Tuning a minibinder against a ParB/Sulfiredoxin domain-containing protein

Our target is a ParB/Sulfiredoxin domain-containing protein from Enterobacteriaceae.

Here is the target sequence: MKDDHGILMPVALNQLRAFDLNPRLTKNPEYDEIKESIRNRGLDYPPQITQRPGESFYIIANGGNTRLAILNELWLETHDKKYWNIVCHFWKWHTDWSIEEGNLHCLLGHLVENDKRGSLTFIERALGVQSAINLYQSIRGSSQRDCSGQVILATVLQ

And here is the starting binder: GLEKAKKAFAKIGVDFDLEPNHPVMREVLRKHPDLDLDDEKDLEIILNAYIDETIRQIIKDLQ

Predicted complex (target, then binder):
């Protein structure tokens, strides 16, 4: 995120929500391994979070929906406070963003982060990028939404 | 060959410009001089390159 100086802040687990446009469509194949790592060593880096205007909760940005699901499971299994009080890296949802702009920033963060980890399938990547293109075109007012994926991708890649 | 690659991408709803002179394809071919358009893993290399460039361009435009 450009100009995001973000802050580390503790957040209660019940204030966190998964990003609803998450490009992952299937269970992370590393789910059980990640869960054991979190059980034994905790999170290896803070969840990235933001907050849409008017919402009372925070959403996961830049990947981390799998880790949120795991934290919820571990909390229910143990009631250990380390799974309730989560240190997160908060970056702001800019006040000049429409909902589409903010969702696009989050979706791009999820796509890039999940791709670095190699966890998205070929189809998940393609559909996620198509969603990003659709959001981008909504922001720019493009009438190309009815065009083939080729035309949309060619326009963006010019 | 090329028509096979175009058909594979069409199955997922995309029709990339696969011309060797396209900036994305030039970089792919530079990194992968032995690229085999009949190999499914090599087609994934092409798809990922176009996806990465699309993401970069959107991020750049939003800055």
């Amino acid at each position: 995120m450009k100009d995001d100086h973000g802050i580390l802040m503790p957040v209660a687990l019940n204030q966190l929500r998964a990003f609803d446009l998450n490009p992952r469509l299937t269970k992370n194949p590393e789910y059980d391994e990640i869960k054991e790592s979190i059980r034994n060593r905790g999170l290896d880096y803070p969840p990235q979070i933001t907050q849409r205007p008017g919402e009372s909760f925070y959403i996961i940005a830049n990947g981390g929906n799998t880790r949120l699901a795991i934290l919820n499971e571990l909390w229910l299994e143990t009631h250990d406070k380390k799974y309730w009080n989560i240190v997160c890296h908060f970056w702001k949802w800019h006040t000049d963003w429409s909902i589409e702009e903010g969702n696009l920033h989050c979706l791009l963060g999820h796509l890039v982060e999940n791709d670095k980890r190699g966890s998205l399938t070929f189809i998940e990547r393609a559909l996620g990028v198509q969603s990003a293109i659709n959001l981008y075109q909504s922001i720019r007012g493009s009438s190309q939404r009815d065009c083939s994926g080729q035309v949309i991708l060619a326009t963006v890649l010019q | 060959g090329l028509e096979k690659a175009k058909k594979a991408f069409a199955k997922i709803g995309v029709d990339f410009d696969l011309e060797p002179n396209h900036p994305v394809m030039r970089e792919v071919l530079r990194k992968h001089p032995d690229l085999d358009l009949d190999d499914e893993k090599d087609l994934e290399i092409i798809l990922n390159a176009y996806i990465d460039e699309t993401i970069r361009q959107i991020i750049k435009d939003l800055q």

Every structure and outcome we discuss is a prediction from a structural model, and none has been measured.

We begin with N48D. With this change in place, the binder is predicted to roughly match the template, meaning the best design so far. N48, in the binder's third helix, hydrogen-bonds to the target's R125, and aspartate turns that into a salt bridge. Charge pairing sounds stronger, but burying a charge costs hydration, which may cancel the benefit. We keep the starting design.

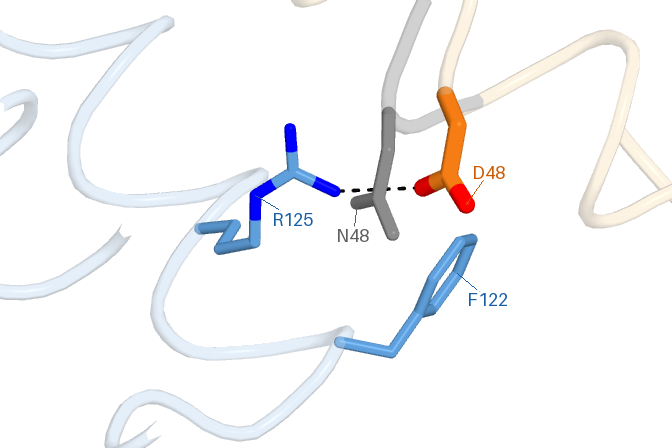
N48D beside the target's F122 and R125, with the old side chain in gray, the new one in orange and target residues in blue. In every panel, a dashed line is a polar contact in that particular model; the discussion ignores those that don't recur across predictions.

Next, G13N/I55V/D61V yields a binder expected to grip the target less firmly than the template. The model cannot place it with confidence, so we reason from the old contacts. The binder's G13 lies in a loop with no lasting contact, I55 rests on the target's V129, and D61 hydrogen-bonds to Y136 and forms a salt bridge with R140. Valine at 61 can supply neither side-chain interaction, a plausible cost, though all three changes remain suspects.

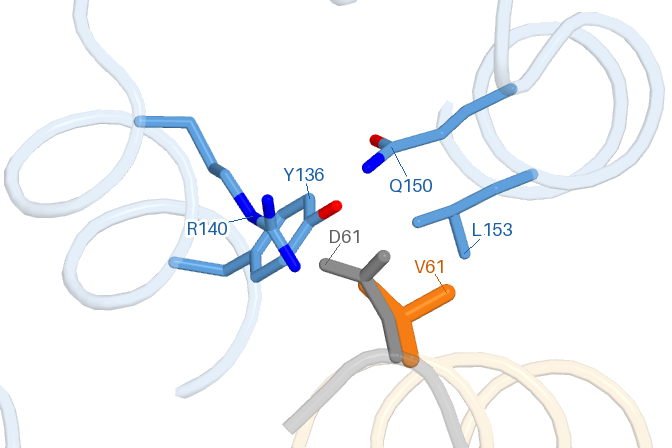
D61V with the target's Y136 and R140.

The predicted affinity conferred by I12L/I51V/E53P trails that of the template. Again, no reliable pose emerges. In the template, I12 in the first helix leans on the target's F122, and I51 in the third lies against R125 and V129. E53 has no regular partner, but proline there could kink the helix carrying most of the interface. We cannot separate that risk from the two hydrophobic swaps.

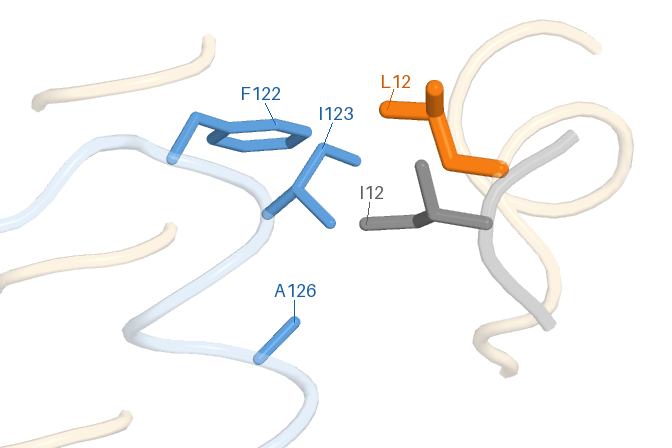
I12L, laid onto the template's pose, near the target's F122, I123 and A126.

Now I58L, and its modelled consequence for complex formation: essentially no difference. The binder's I58 sits among the target's L104, L108, A132 and Y136. The pose moves, and leucine retains only L108 and Y136. This greasy patch apparently accepts either shape, and the template stays.

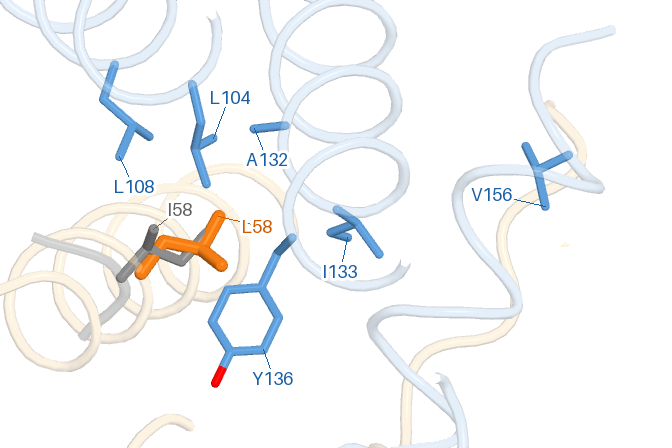
I58L among the target's L104, L108, A132 and Y136.

From what the model says, I51M likely enhances binding. Isoleucine touched the target's R125 and V129; methionine keeps both and extends to F122 and A126. A longer, flexible, unbranched side chain seems to fit this stretch of target helix better. The binder resettles, giving up the contacts of its T54 with V129 and its I58 with A132, yet comes out ahead. I51M joins the template.

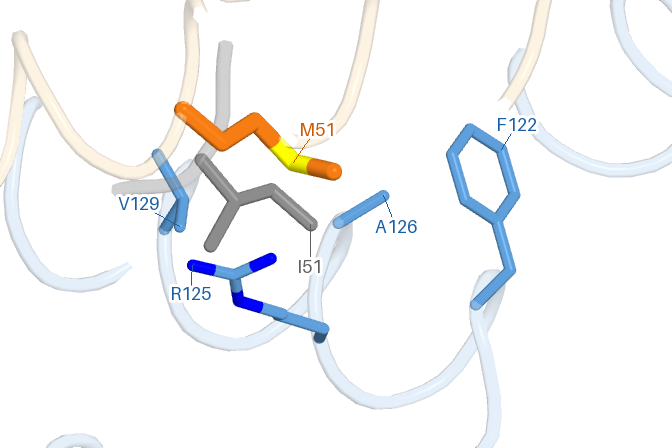
I51M with the target's F122, R125, A126 and V129.

With I12L/G13D/I58S in place, the binder is predicted to underperform the template by a wide margin. Its position on the target becomes uncertain. In our current template, I12 touches the target's I152, G13 has no stable contact, and I58 lies against L108 and Y136. Small, polar serine would cover that patch poorly where leucine sufficed, but losing the loop's glycine or reshaping position 12 could also contribute.

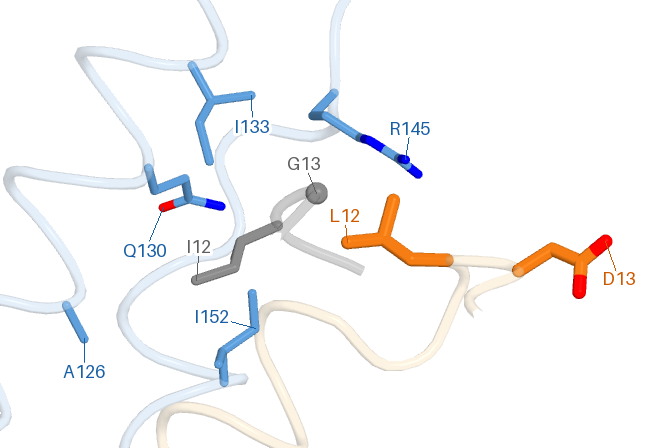
I12L and G13D, laid onto the template's pose, near the target's A126, Q130, I133, R145 and I152.

I59K yields a binder expected to hold the target about as firmly as the template does. Lysine lies against the target's L108, as isoleucine did, and a shift in pose returns the binder's I58 to A132. Presumably the long hydrocarbon stem of lysine can stand in for a hydrophobic residue. We retain isoleucine.

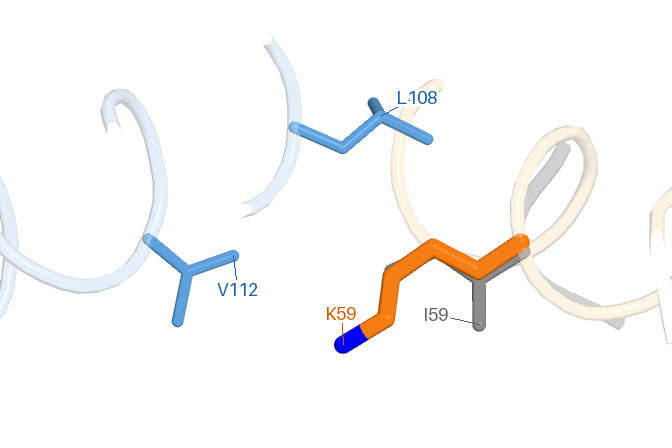
I59K beside the target's L108 and V112.

The computed affinity conferred by F9L roughly equals that of the template. The binder's F9, in the first helix, only grazes the target's V156, and leucine only grazes A126. The pose adjusts, restoring the contacts of T54 with the target's V129 and I58 with A132, without a net benefit. The ring appears dispensable, but the template is unchanged.

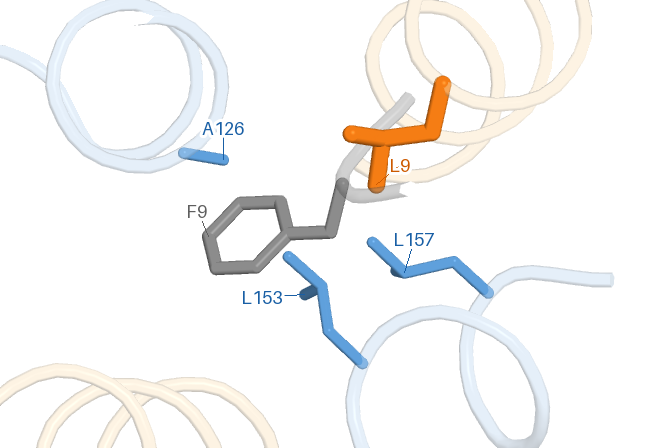
F9L, with the old binder laid onto the new pose, near the target's A126, L153 and L157.

For L62M, the predicted consequence for complex formation is no real difference. At the end of the third helix, L62 rests on the target's L104 and H105. Methionine keeps these and also reaches E101 and Y136. So touching more residues need not help; perhaps the extra reach only pays for restraining a more flexible side chain. Leucine stays.

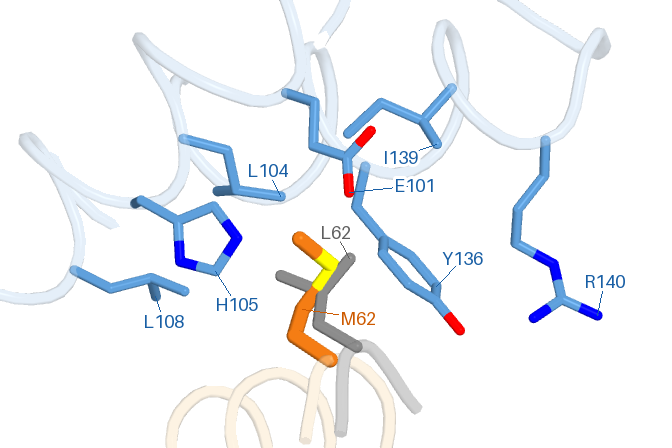
L62M with the target's E101, L104, H105 and Y136.

According to the model, K4R likely has no effect on binding. K4, early in the binder's first helix, merely brushes the target's T155 and Q158. Arginine preserves the charge and finds no consistent partner in the shifted pose. This position seems peripheral, and we leave it as lysine.

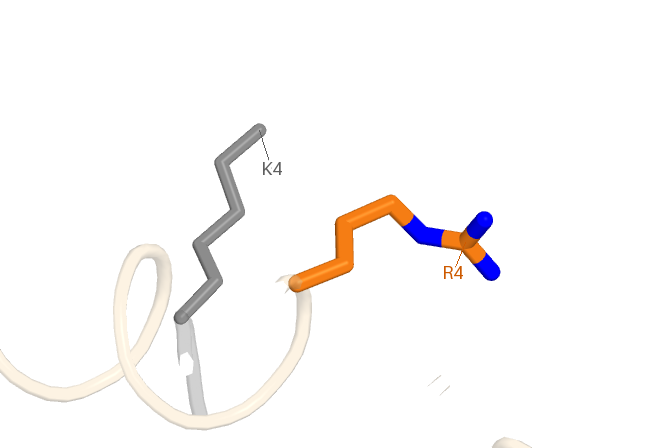
K4R, with the old binder laid onto the new pose and no target residue close enough to draw.

With A10N in place, the binder is expected to perform much like the template. The pose moves, but neither alanine nor asparagine at this first-helix position engages the target steadily. The new amide evidently has nothing there to bond with, so the template stands.

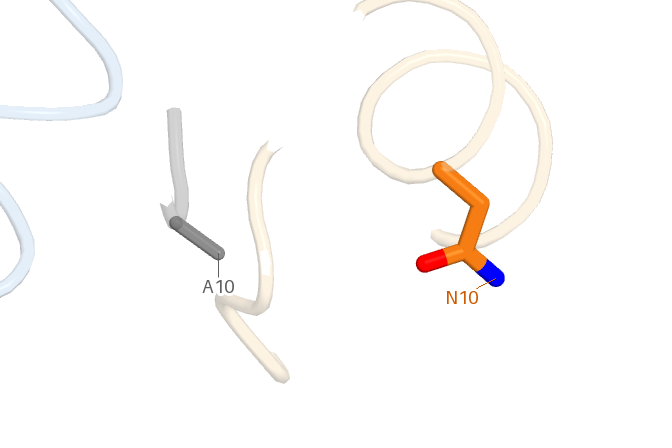
A10N, with the old binder laid onto the new pose and no target residue near enough to show.

A10V yields a binder whose predicted grip is about as firm as the template's. Valine also stays clear of the target, although the binder shifts and its I58 regains the target's A132. Position 10 seems indifferent to a modest polar or hydrophobic replacement, and we keep neither.

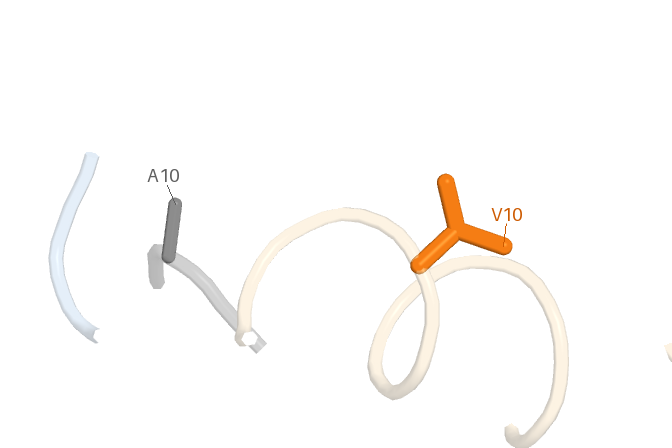
A10V, with the old binder laid onto the new pose and no target residue within drawing range.

The modelled affinity conferred by F9L/A10E/K11H exceeds that of the template. In the rearranged complex, the binder's L9 and E10 make no sustained target contact. K11 only skimmed the target's S148, whereas histidine lays its ring against I152. That is a tempting explanation, especially since F9L alone was neutral. But neither K11H nor A10E has been isolated, so the credit belongs to the set, and all three enter the template.

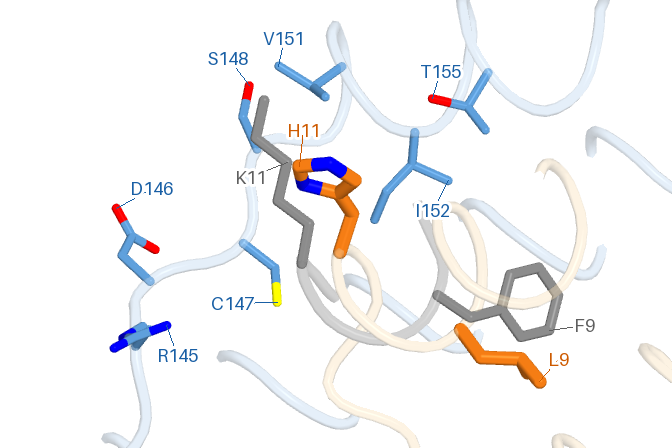
K11H and F9L, with target residues including S148 and I152.

Take L62F, and its predicted consequence for complex formation: a loss. Phenylalanine keeps leucine's contacts with the target's L104 and H105 and adds E101, so the contacts alone do not explain the drop. Since methionine was tolerated earlier, the site may accommodate a flexible chain more readily than a broad, rigid ring. We keep leucine.

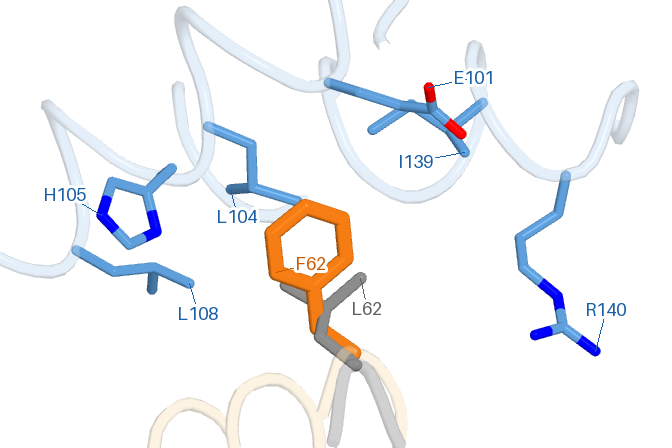
L62F with the target's E101, L104 and H105.

From what the model says, K4L/K7F/D52P likely diminishes binding severely. No trustworthy pose is found. The binder's K4 scarcely reached the target's Q158, and K7 had no steady partner. D52, although close to the like-charged D115 of the target, formed a salt bridge with R125. Proline removes that bridge and may disrupt the middle of the third helix. It is the natural suspect, but trading two lysines for hydrophobic residues could matter too.

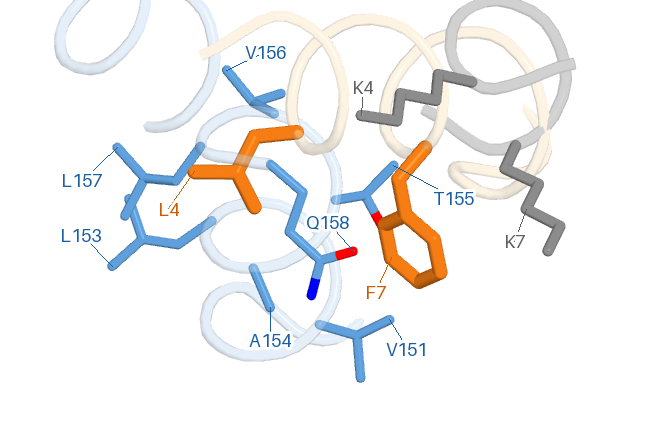
K4L and K7F, laid onto the template's pose, near the target's stretch from L153 to Q158.

With E44D/N48H/M51K in place, the binder is predicted to fall far behind the template. Yet the new contacts look attractive. D44 stays on the target's F122 and adds a salt bridge to R125. H48 leaves F122 and R125 to hydrogen-bond with D115. K51 abandons F122 and A126, keeps V129, lies along R125 and forms a salt bridge with D115.

The binder also shifts. Its L9 and L43 meet the target's F122, and L47 meets A126, but D52 loses R125, I55 loses V129, and I58 loses I133. My reading is that the new polar pairs cannot repay the disturbed packing and the lost bridge, though we cannot blame any one change.

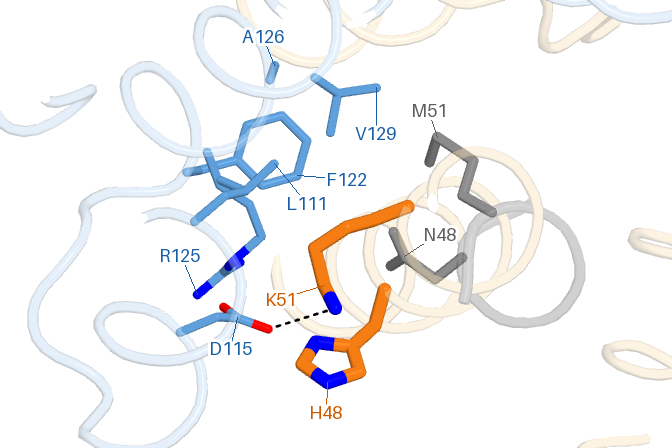
M51K and N48H with the target's D115, F122, R125, A126 and V129.

V14F/E40H/M51E yields a binder expected to grip the target far less firmly than the template. The model settles on no dependable pose. The binder's V14, in a loop, only brushed the target's V129 and I133, and E40, in the third helix, had no lasting contact. M51 covered F122, A126 and V129, a nonpolar surface ill suited to glutamate. Both charged replacements at 51 thus accompany large predicted losses, although neither comes alone.

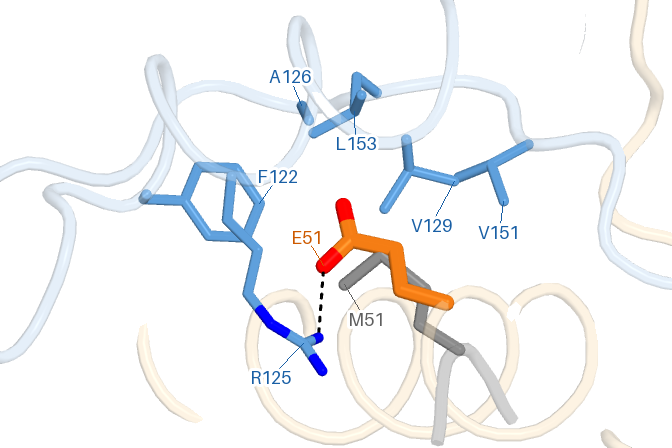
M51E with the target's F122, R125, A126 and V129.

The predicted affinity conferred by I59N falls short of the template's. Asparagine still touches the target's L108, and the shifted pose even brings the binder's A5 onto F122 and L9 onto A126. Remember that lysine was tolerated here on an earlier template. The likely need is therefore enough hydrocarbon to cover L108, which a short amide lacks. Isoleucine remains.

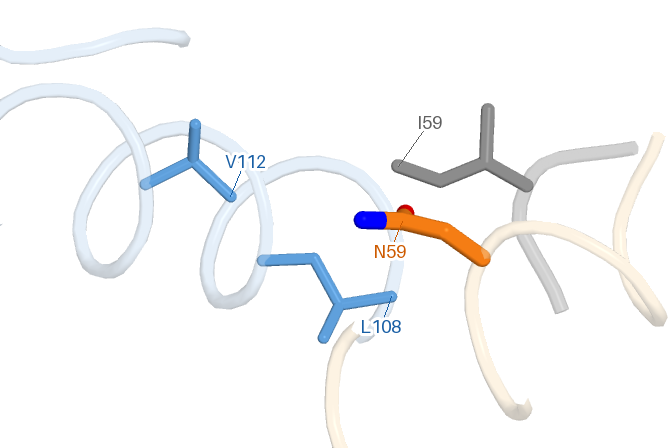
I59N beside the target's L108 and V112.

Now Q57F, and its computed consequence for complex formation: a gain. Glutamine at this third-helix position had no steady partner, while phenylalanine settles against the target's L157. The pose changes as well, bringing the binder's I12 onto I123 and L127, and its V14 onto A126. The ring plausibly extends the hydrophobic interface, both directly and through that repositioning. Q57F joins the template.

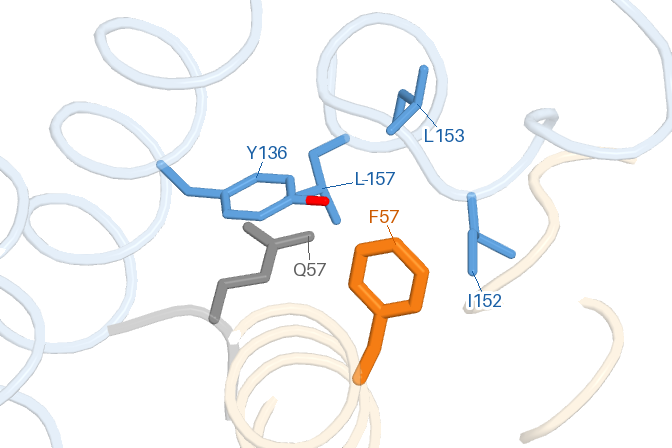
Q57F, with the old binder laid onto the new pose, near the target's Y136, I152, L153 and L157.

Our best design therefore carries F9L/A10E/K11H/I51M/Q57F. It is predicted to bind far better than the start, and the model is confident in its interface.

Here is its sequence: GLEKAKKALEHIGVDFDLEPNHPVMREVLRKHPDLDLDDEKDLEIILNAYMDETIRFIIKDLQ

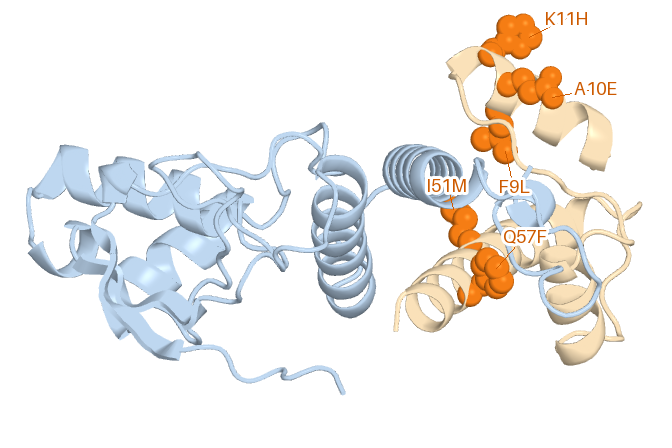
The whole final complex, with the target in pale blue, the binder in pale orange and side chains that differ from the start as orange spheres.

So what does this target want? The predictions favor an intact third helix presenting a largely hydrophobic face. The binder's E44, L47 and N48 gather around the target's F122, while a flexible methionine at 51 spans F122, R125, A126 and V129. T54 and I55 cover V129, and an aliphatic residue at 58 sits among L104, L108, A132 and Y136. Position 59 needs a good length of hydrocarbon against L108, and 62 suits leucine or methionine against L104 and H105.

Beside that face, an aromatic ring at 57 is favored, meeting the target's L157 along with the binder's H22 and V24. The binder's I12, V14 and F16 extend the nonpolar cover across the target's helix from I123 to I133, and the backbone of D15 hydrogen-bonds to Q130. The acidic D52 and D61 look worth keeping for the target's R125 and R140, though neither was changed alone. L9, E10 and H11 are supported only as a group.

The predictions argue against a short polar residue at 59 and phenylalanine at 62. Less directly, since the evidence comes from combined changes, they discourage a charge at 51, serine at 58 and proline within the third helix. Above all, they favor well-fitted hydrophobic packing over simply adding salt bridges or touching more of the target.